The target is a PepSY domain-containing protein from Paracoccaceae: MTRLLTSLTTFLTIITASAVHAEPNCGPRAAVIAHLADNFGESRQSIGMGQEGRVVEVFASPETGTWTITVTLPNGTTCLVAAGSAFELLAEAPTPGGTES

The starting design is an 86-residue minibinder: SLKEILKIIAKYLKDNGIDMSNVQLSAGLYEDEDGKQYILFIFVQKDENGNMGKADFYEVPYDGKPLTYEEILKIADEIYKIIKSN

The two are predicted to dock like this:
Amino acid sequence: MTRLLTSLTTFLTIITASAVHAEPNCGPRAAVIAHLADNFGESRQSIGMGQEGRVVEVFASPETGTWTITVTLPNGTTCLVAAGSAFELLAEAPTPGGTES
Amino acid sequence: SLKEILKIIAKYLKDNGIDMSNVQLSAGLYEDEDGKQYILFIFVQKDENGNMGKADFYEVPYDGKPLTYEEILKIADEIYKIIKSN
């Protein structure tokens, strides 16, 4: 019981810090997508529903292995929530070149 | 490699009855503000119509050492529990 209250208080303290005002990477979805494509060569690899009606999208560059996760809020604002390297996707891989003999 | 880890996780999920045609597995490395590294596992389930479904995450600390097979199976079981709770 006490730990829930402590965690809630800590979360509120973080929210009230000045860092909340300086939103790192949020904007209209189309602008965010263009930014990822133009600056990092990242394209969408997956899309799903997160909590509270949020849309989670995973972008990655097959060429570099860099990746970015975005969350789009119900109001349409898209924020970058995580990014990194060494992306791997376990999915049906297309045949390179498309030639079979 | 992360791809081989994903293959082991996928087999575990399939062997435990998950319809893997409805689950997309991916993973990546990231580094927090303190320089600590993590493996982030991302799995997306399709909804009952085959459309966009639920996205979930599972994060493990990464210290540069290869994961053992036993550690990979523990991760797979945690992912299984999350999938079943949906």

All structures and binding effects described here are predicted by computation, with nothing measured experimentally.

The site offers exposed backbone on either side of a hydrophobic sheet. In the binder's first strand, L25, A27 and L29 form backbone hydrogen bonds with target L90, E88 and S85. In its third strand, G53 and A55 pair with target M49. Between these edges, binder Y30, L40, I42 and F57 cover target W67, V58, I69 and V56, while the binder's first helix rests against the target loop spanning A86 to L90.

## Variant 1

L25Y/L29R/K54L gives a large predicted loss against the starting design. The first-strand replacements keep their backbone bonds, and third-strand position 54 still only grazes target M49. However, the binder shifts, and its Q24 leaves target L89. The bulkier side chains may fit poorly, though no replacement can be singled out.

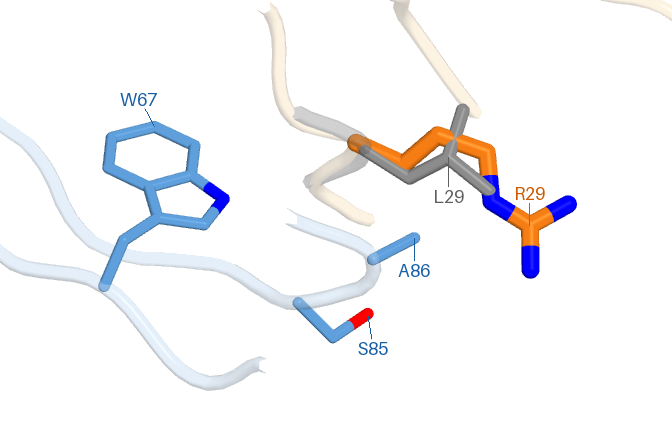
L29R beside target W67, S85 and A86, with the old binder laid onto the new pose, the old side chain gray, the new one orange and target residues blue. Throughout, dashed lines are the polar contacts of just the one model drawn; the discussion ignores those that don't recur across predictions.

## Variant 2

Y38Q/M52P/K54P/E59R is predicted to be advantageous and becomes the running best. In the binder's loop, P52 keeps methionine's contact with target I47 but gives up G48 and M49. Binder position 54 stays marginal, and strand positions 38 and 59 make no lasting target contact. Proline may stiffen the approach to the third strand, but the contacts do not explain the gain.

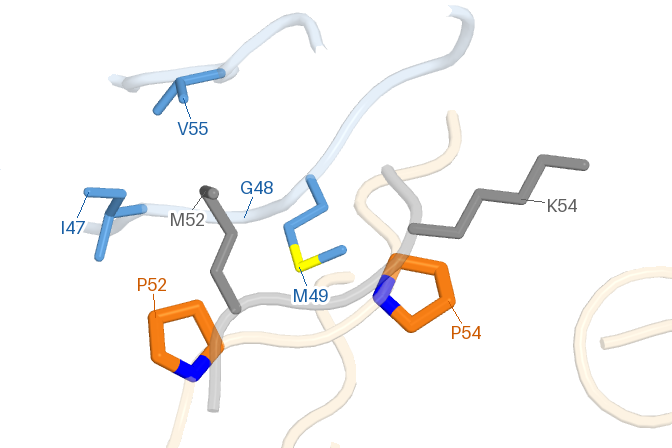
M52P/K54P near target I47, G48 and M49.

## Variant 3

S26F/G28S/E33S is expected to hurt badly, and no reliable bound arrangement emerges. Previously, binder S26 lay against target F87 and L89, and G28 skimmed target W67 and S85 to F87. Enlarging these small first-strand residues may crowd the paired edge. Binder loop residue E33 had no steady contact to lose.

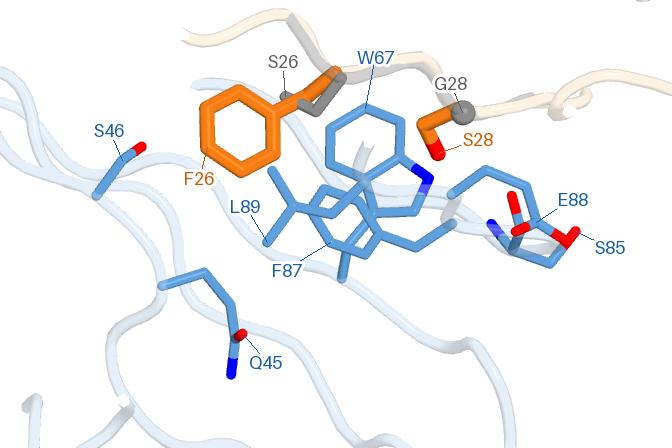
S26F/G28S laid onto the earlier pose, near target W67, F87 and L89.

## Variant 4

L2F/V44A/F57Y is predicted to be highly damaging. Helix position 2 still touches target E88, and second-strand position 44 remains peripheral. On the third strand, Y57 keeps target V56 but trades I69 for F11. Its hydroxyl may be unwelcome on this nonpolar patch, although that replacement is not tested alone.

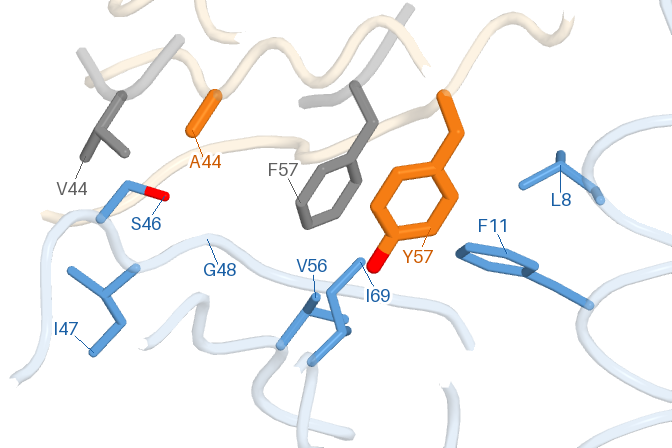
F57Y/V44A with target F11, S46, I47, V56 and I69.

## Variant 5

Y30F/V44M/D56S brings a predicted gain and is carried forward. Binder F30 retains the aromatic contact with target W67, and position 56 stays out of the interface. Where valine scarcely reached target S46 and I47, M44 now settles against both. Its longer, flexible side chain is a plausible contributor, but the gain belongs to the set.

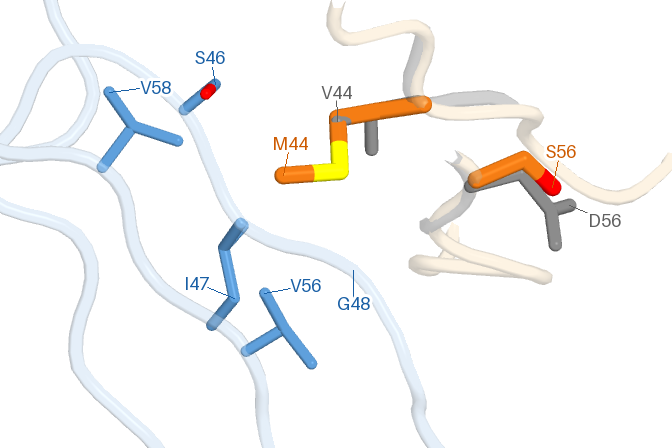
V44M/D56S with target S46, I47, V56 and V58.

## Variant 6

A10K/L25M/L40F/P54A produces a predicted loss. Helix residue K10 reaches target L90, F40 adds target I69 to its W67 contact, and position 54 remains marginal. M25 keeps its backbone bond to target L90 but loses leucine's close fit there, which may outweigh the additions.

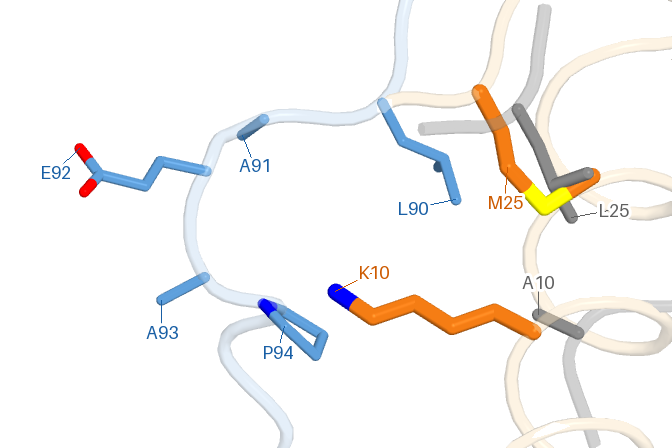
L25M/A10K beside target L90 to P94.

## Variant 7

For K3E/K7L/L25I/S26E, the predicted loss is large, and the binder cannot be placed with confidence. Helix residue K3 had touched target E88, so glutamate here and at binder position 26 may cause repulsion. Binder K7 and L25 had both neighbored target L90, leaving several possible causes.

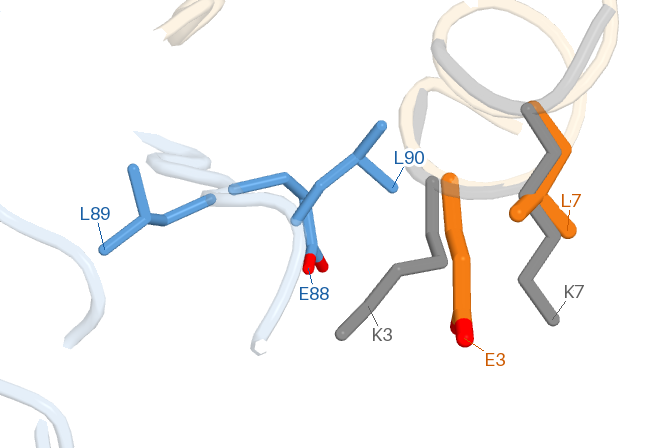
K3E/K7L laid onto the earlier pose, beside target E88, L89 and L90.

## Variant 8

L29F/I42Y/P52A is expected to hurt substantially. Binder positions 29 and 52 keep their partners. On the second strand, Y42 gains a hydrogen bond to target S46 but leaves I69, while binder Q24 and L25 loosen against target L89 and L90. The polar bond seems poor compensation for disturbed hydrophobic packing.

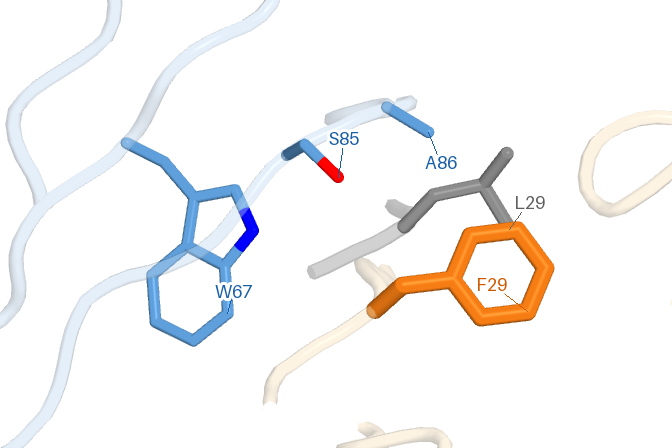
L29F next to target W67, S85 and A86.

## Variant 9

M44L alone is predicted to be damaging. Both side chains lie against target S46 and I47, so the contacts do not explain the difference. Unbranched methionine may adapt to this surface better than leucine or the original valine.

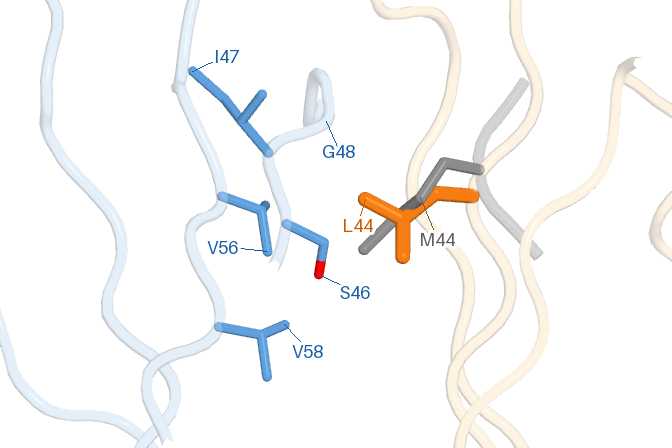
M44L with target S46, I47, V56 and V58.

## Variant 10

K7M/Q24R/S26H/F57L results in a predicted loss. Binder M7 reaches target L90, R24 and H26 form hydrogen bonds with target S46, and R24 also bonds to the backbone of target Q45. Meanwhile, binder L57 hardly reaches target I69, and I42 loses target V58. Additions at the rim apparently cannot repay a looser hydrophobic center.

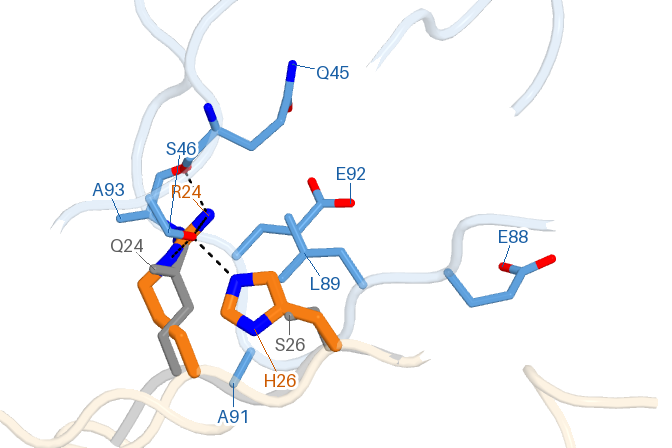
Q24R/S26H near target Q45, S46 and L89.

## Variant 11

L25W/I42L/F57L is predicted to be strongly damaging. W25 preserves the contacts with target L90, but L42 loses target V58, and L57 largely withdraws from target I69. Binder L2 and Q24 also lose contacts with the target loop. All the replacements are hydrophobic, suggesting that shape matters as well.

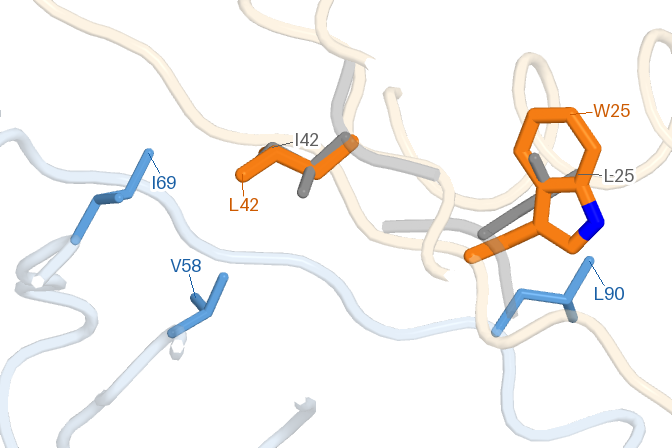
L25W/I42L with target V58, I69 and L90, the old binder laid onto the new pose.

## Variant 12

K7E/A27M/L29S/L40F carries a large predicted loss. Binder positions 7 and 27 keep their contacts, and F40 again reaches target I69. S29 adds a hydrogen bond to the backbone of target S85 but no longer covers A86. Losing that nonpolar cover may contribute, even with strand pairing intact.

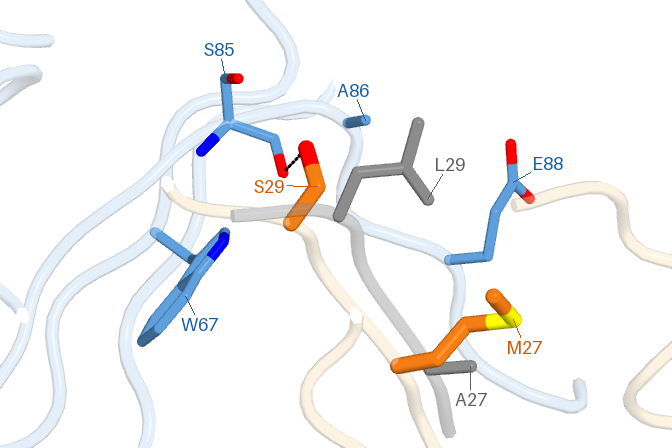
L29S/A27M beside target W67, S85, A86 and E88.

## Variant 13

Q24E/S26K/L29V/F57M is expected to hurt severely and yields no dependable model of the complex. The original first-strand residues touched target A86, F87 and L89, while F57 touched target I69. Edge and center change together, so the cause is unresolved.

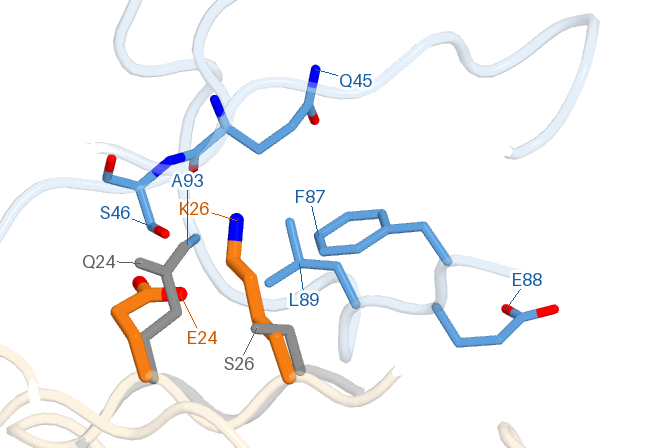
S26K/Q24E laid onto the earlier pose, near target Q45, F87 and L89.

## Variant 14

With S26K/L40T/A55Q/F57V comes a large predicted loss and an uncertain placement. Shortening binder L40 and F57 may uncover target W67 and I69. Conversely, long polar side chains may not fit where binder S26 met target F87 and L89, or where A55 nestled against target G48 and V56.

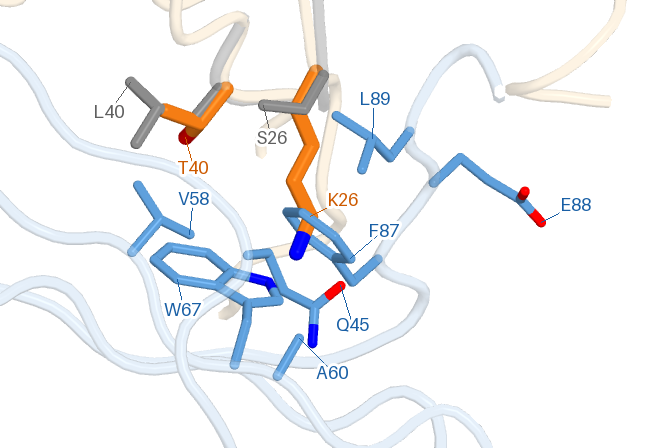
S26K/L40T laid onto the earlier pose, near target W67, F87 and L89.

## Variant 15

S26P/L29K/F30P is predicted to be very damaging, with no convincing bound structure. Proline lacks an amide hydrogen and restricts the backbone, so it probably distorts the strand that paired with target S85, E88 and L90. The binder also loses the ring that lay against target W67.

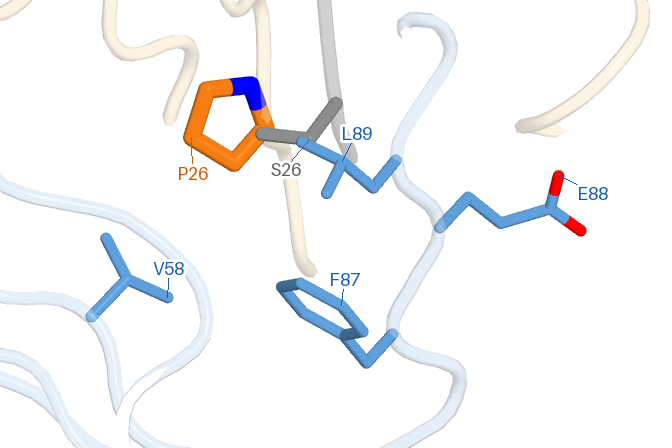
S26P with target V58, F87, E88 and L89.

## Variant 16

A27K is expected to help and joins the running best. Alanine offered only backbone pairing with target E88, whereas lysine keeps that pairing, lies along the glutamate and forms a salt bridge with it. Elsewhere, binder L6 gains target L89, while L2 leaves target A86 and E88. Complementary charge is the likely benefit of this isolated replacement.

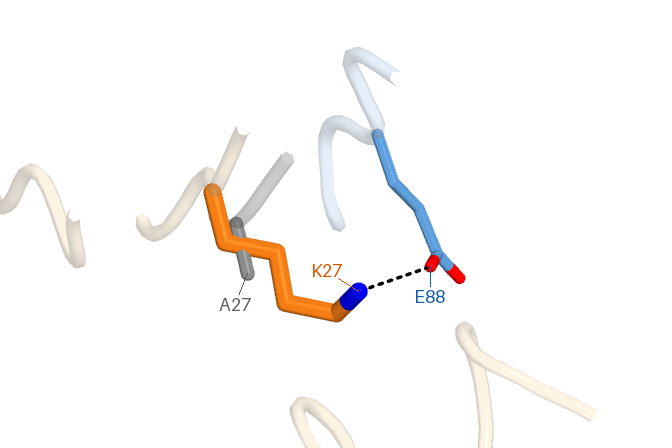
A27K beside target E88.

## Variant 17

S26P/K27A/F30P/P52L leads to a large predicted loss, leaving the binder without a trustworthy position. It removes the lysine that bridged to target E88, repeats the first-strand prolines of variant 15, and alters the loop residue touching target I47. Strand distortion is again a plausible cause.

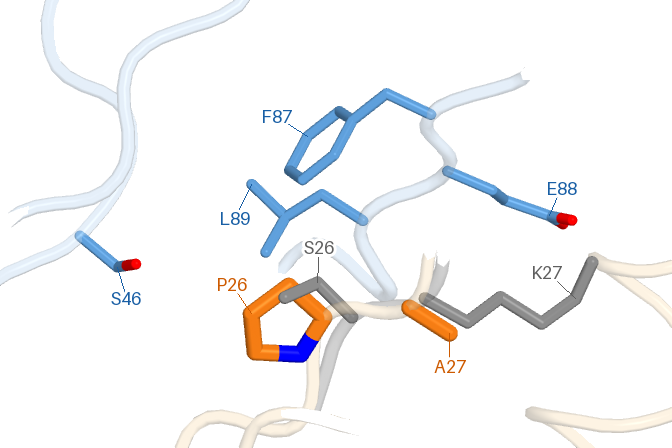
K27A/S26P laid onto the earlier pose, near target F87, E88 and L89.

## What the predictions favor

The overall best is variant 16: SLKEILKIIAKYLKDNGIDMSNVQLSKGLFEDEDGKQQILFIFMQKDENGNPGPASFYRVPYDGKPLTYEEILKIADEIYKIIKSN

It carries A27K/Y30F/Y38Q/V44M/M52P/K54P/D56S/E59R, with a confidently modelled interface and a large predicted gain over the start.

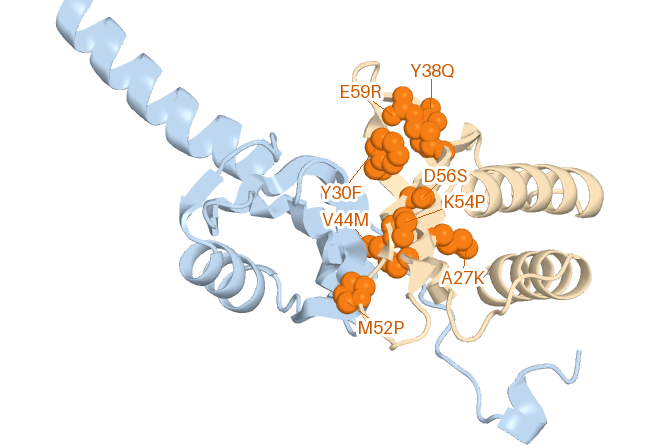
The final complex, with the target pale blue, the binder pale orange and side chains that differ from the start as orange spheres.

The predictions favor a binder that pairs with both edges of the site, through positions 25, 27 and 29 on one side and 53 and 55 on the other. The clearest side-chain preferences, each tested alone, are lysine at 27, opposite target E88, and methionine over leucine at 44, against target S46 and I47.

The remaining preferences are inferred from combined replacements. They favor leucines at binder positions 25 and 29 to cover target L90 and A86, and small residues at 26, 28 and 55. In the center, they favor an aromatic ring at 30 and leucine at 40 against target W67, with I42 and F57 covering target V58, I69 and V56.

Proline is compatible with binder positions 52 and 54, but appears best kept out of the first strand. The predictions also argue against acidic residues near target E88, and against trading well-fitted hydrophobic contacts for extra hydrogen bonds at the rim.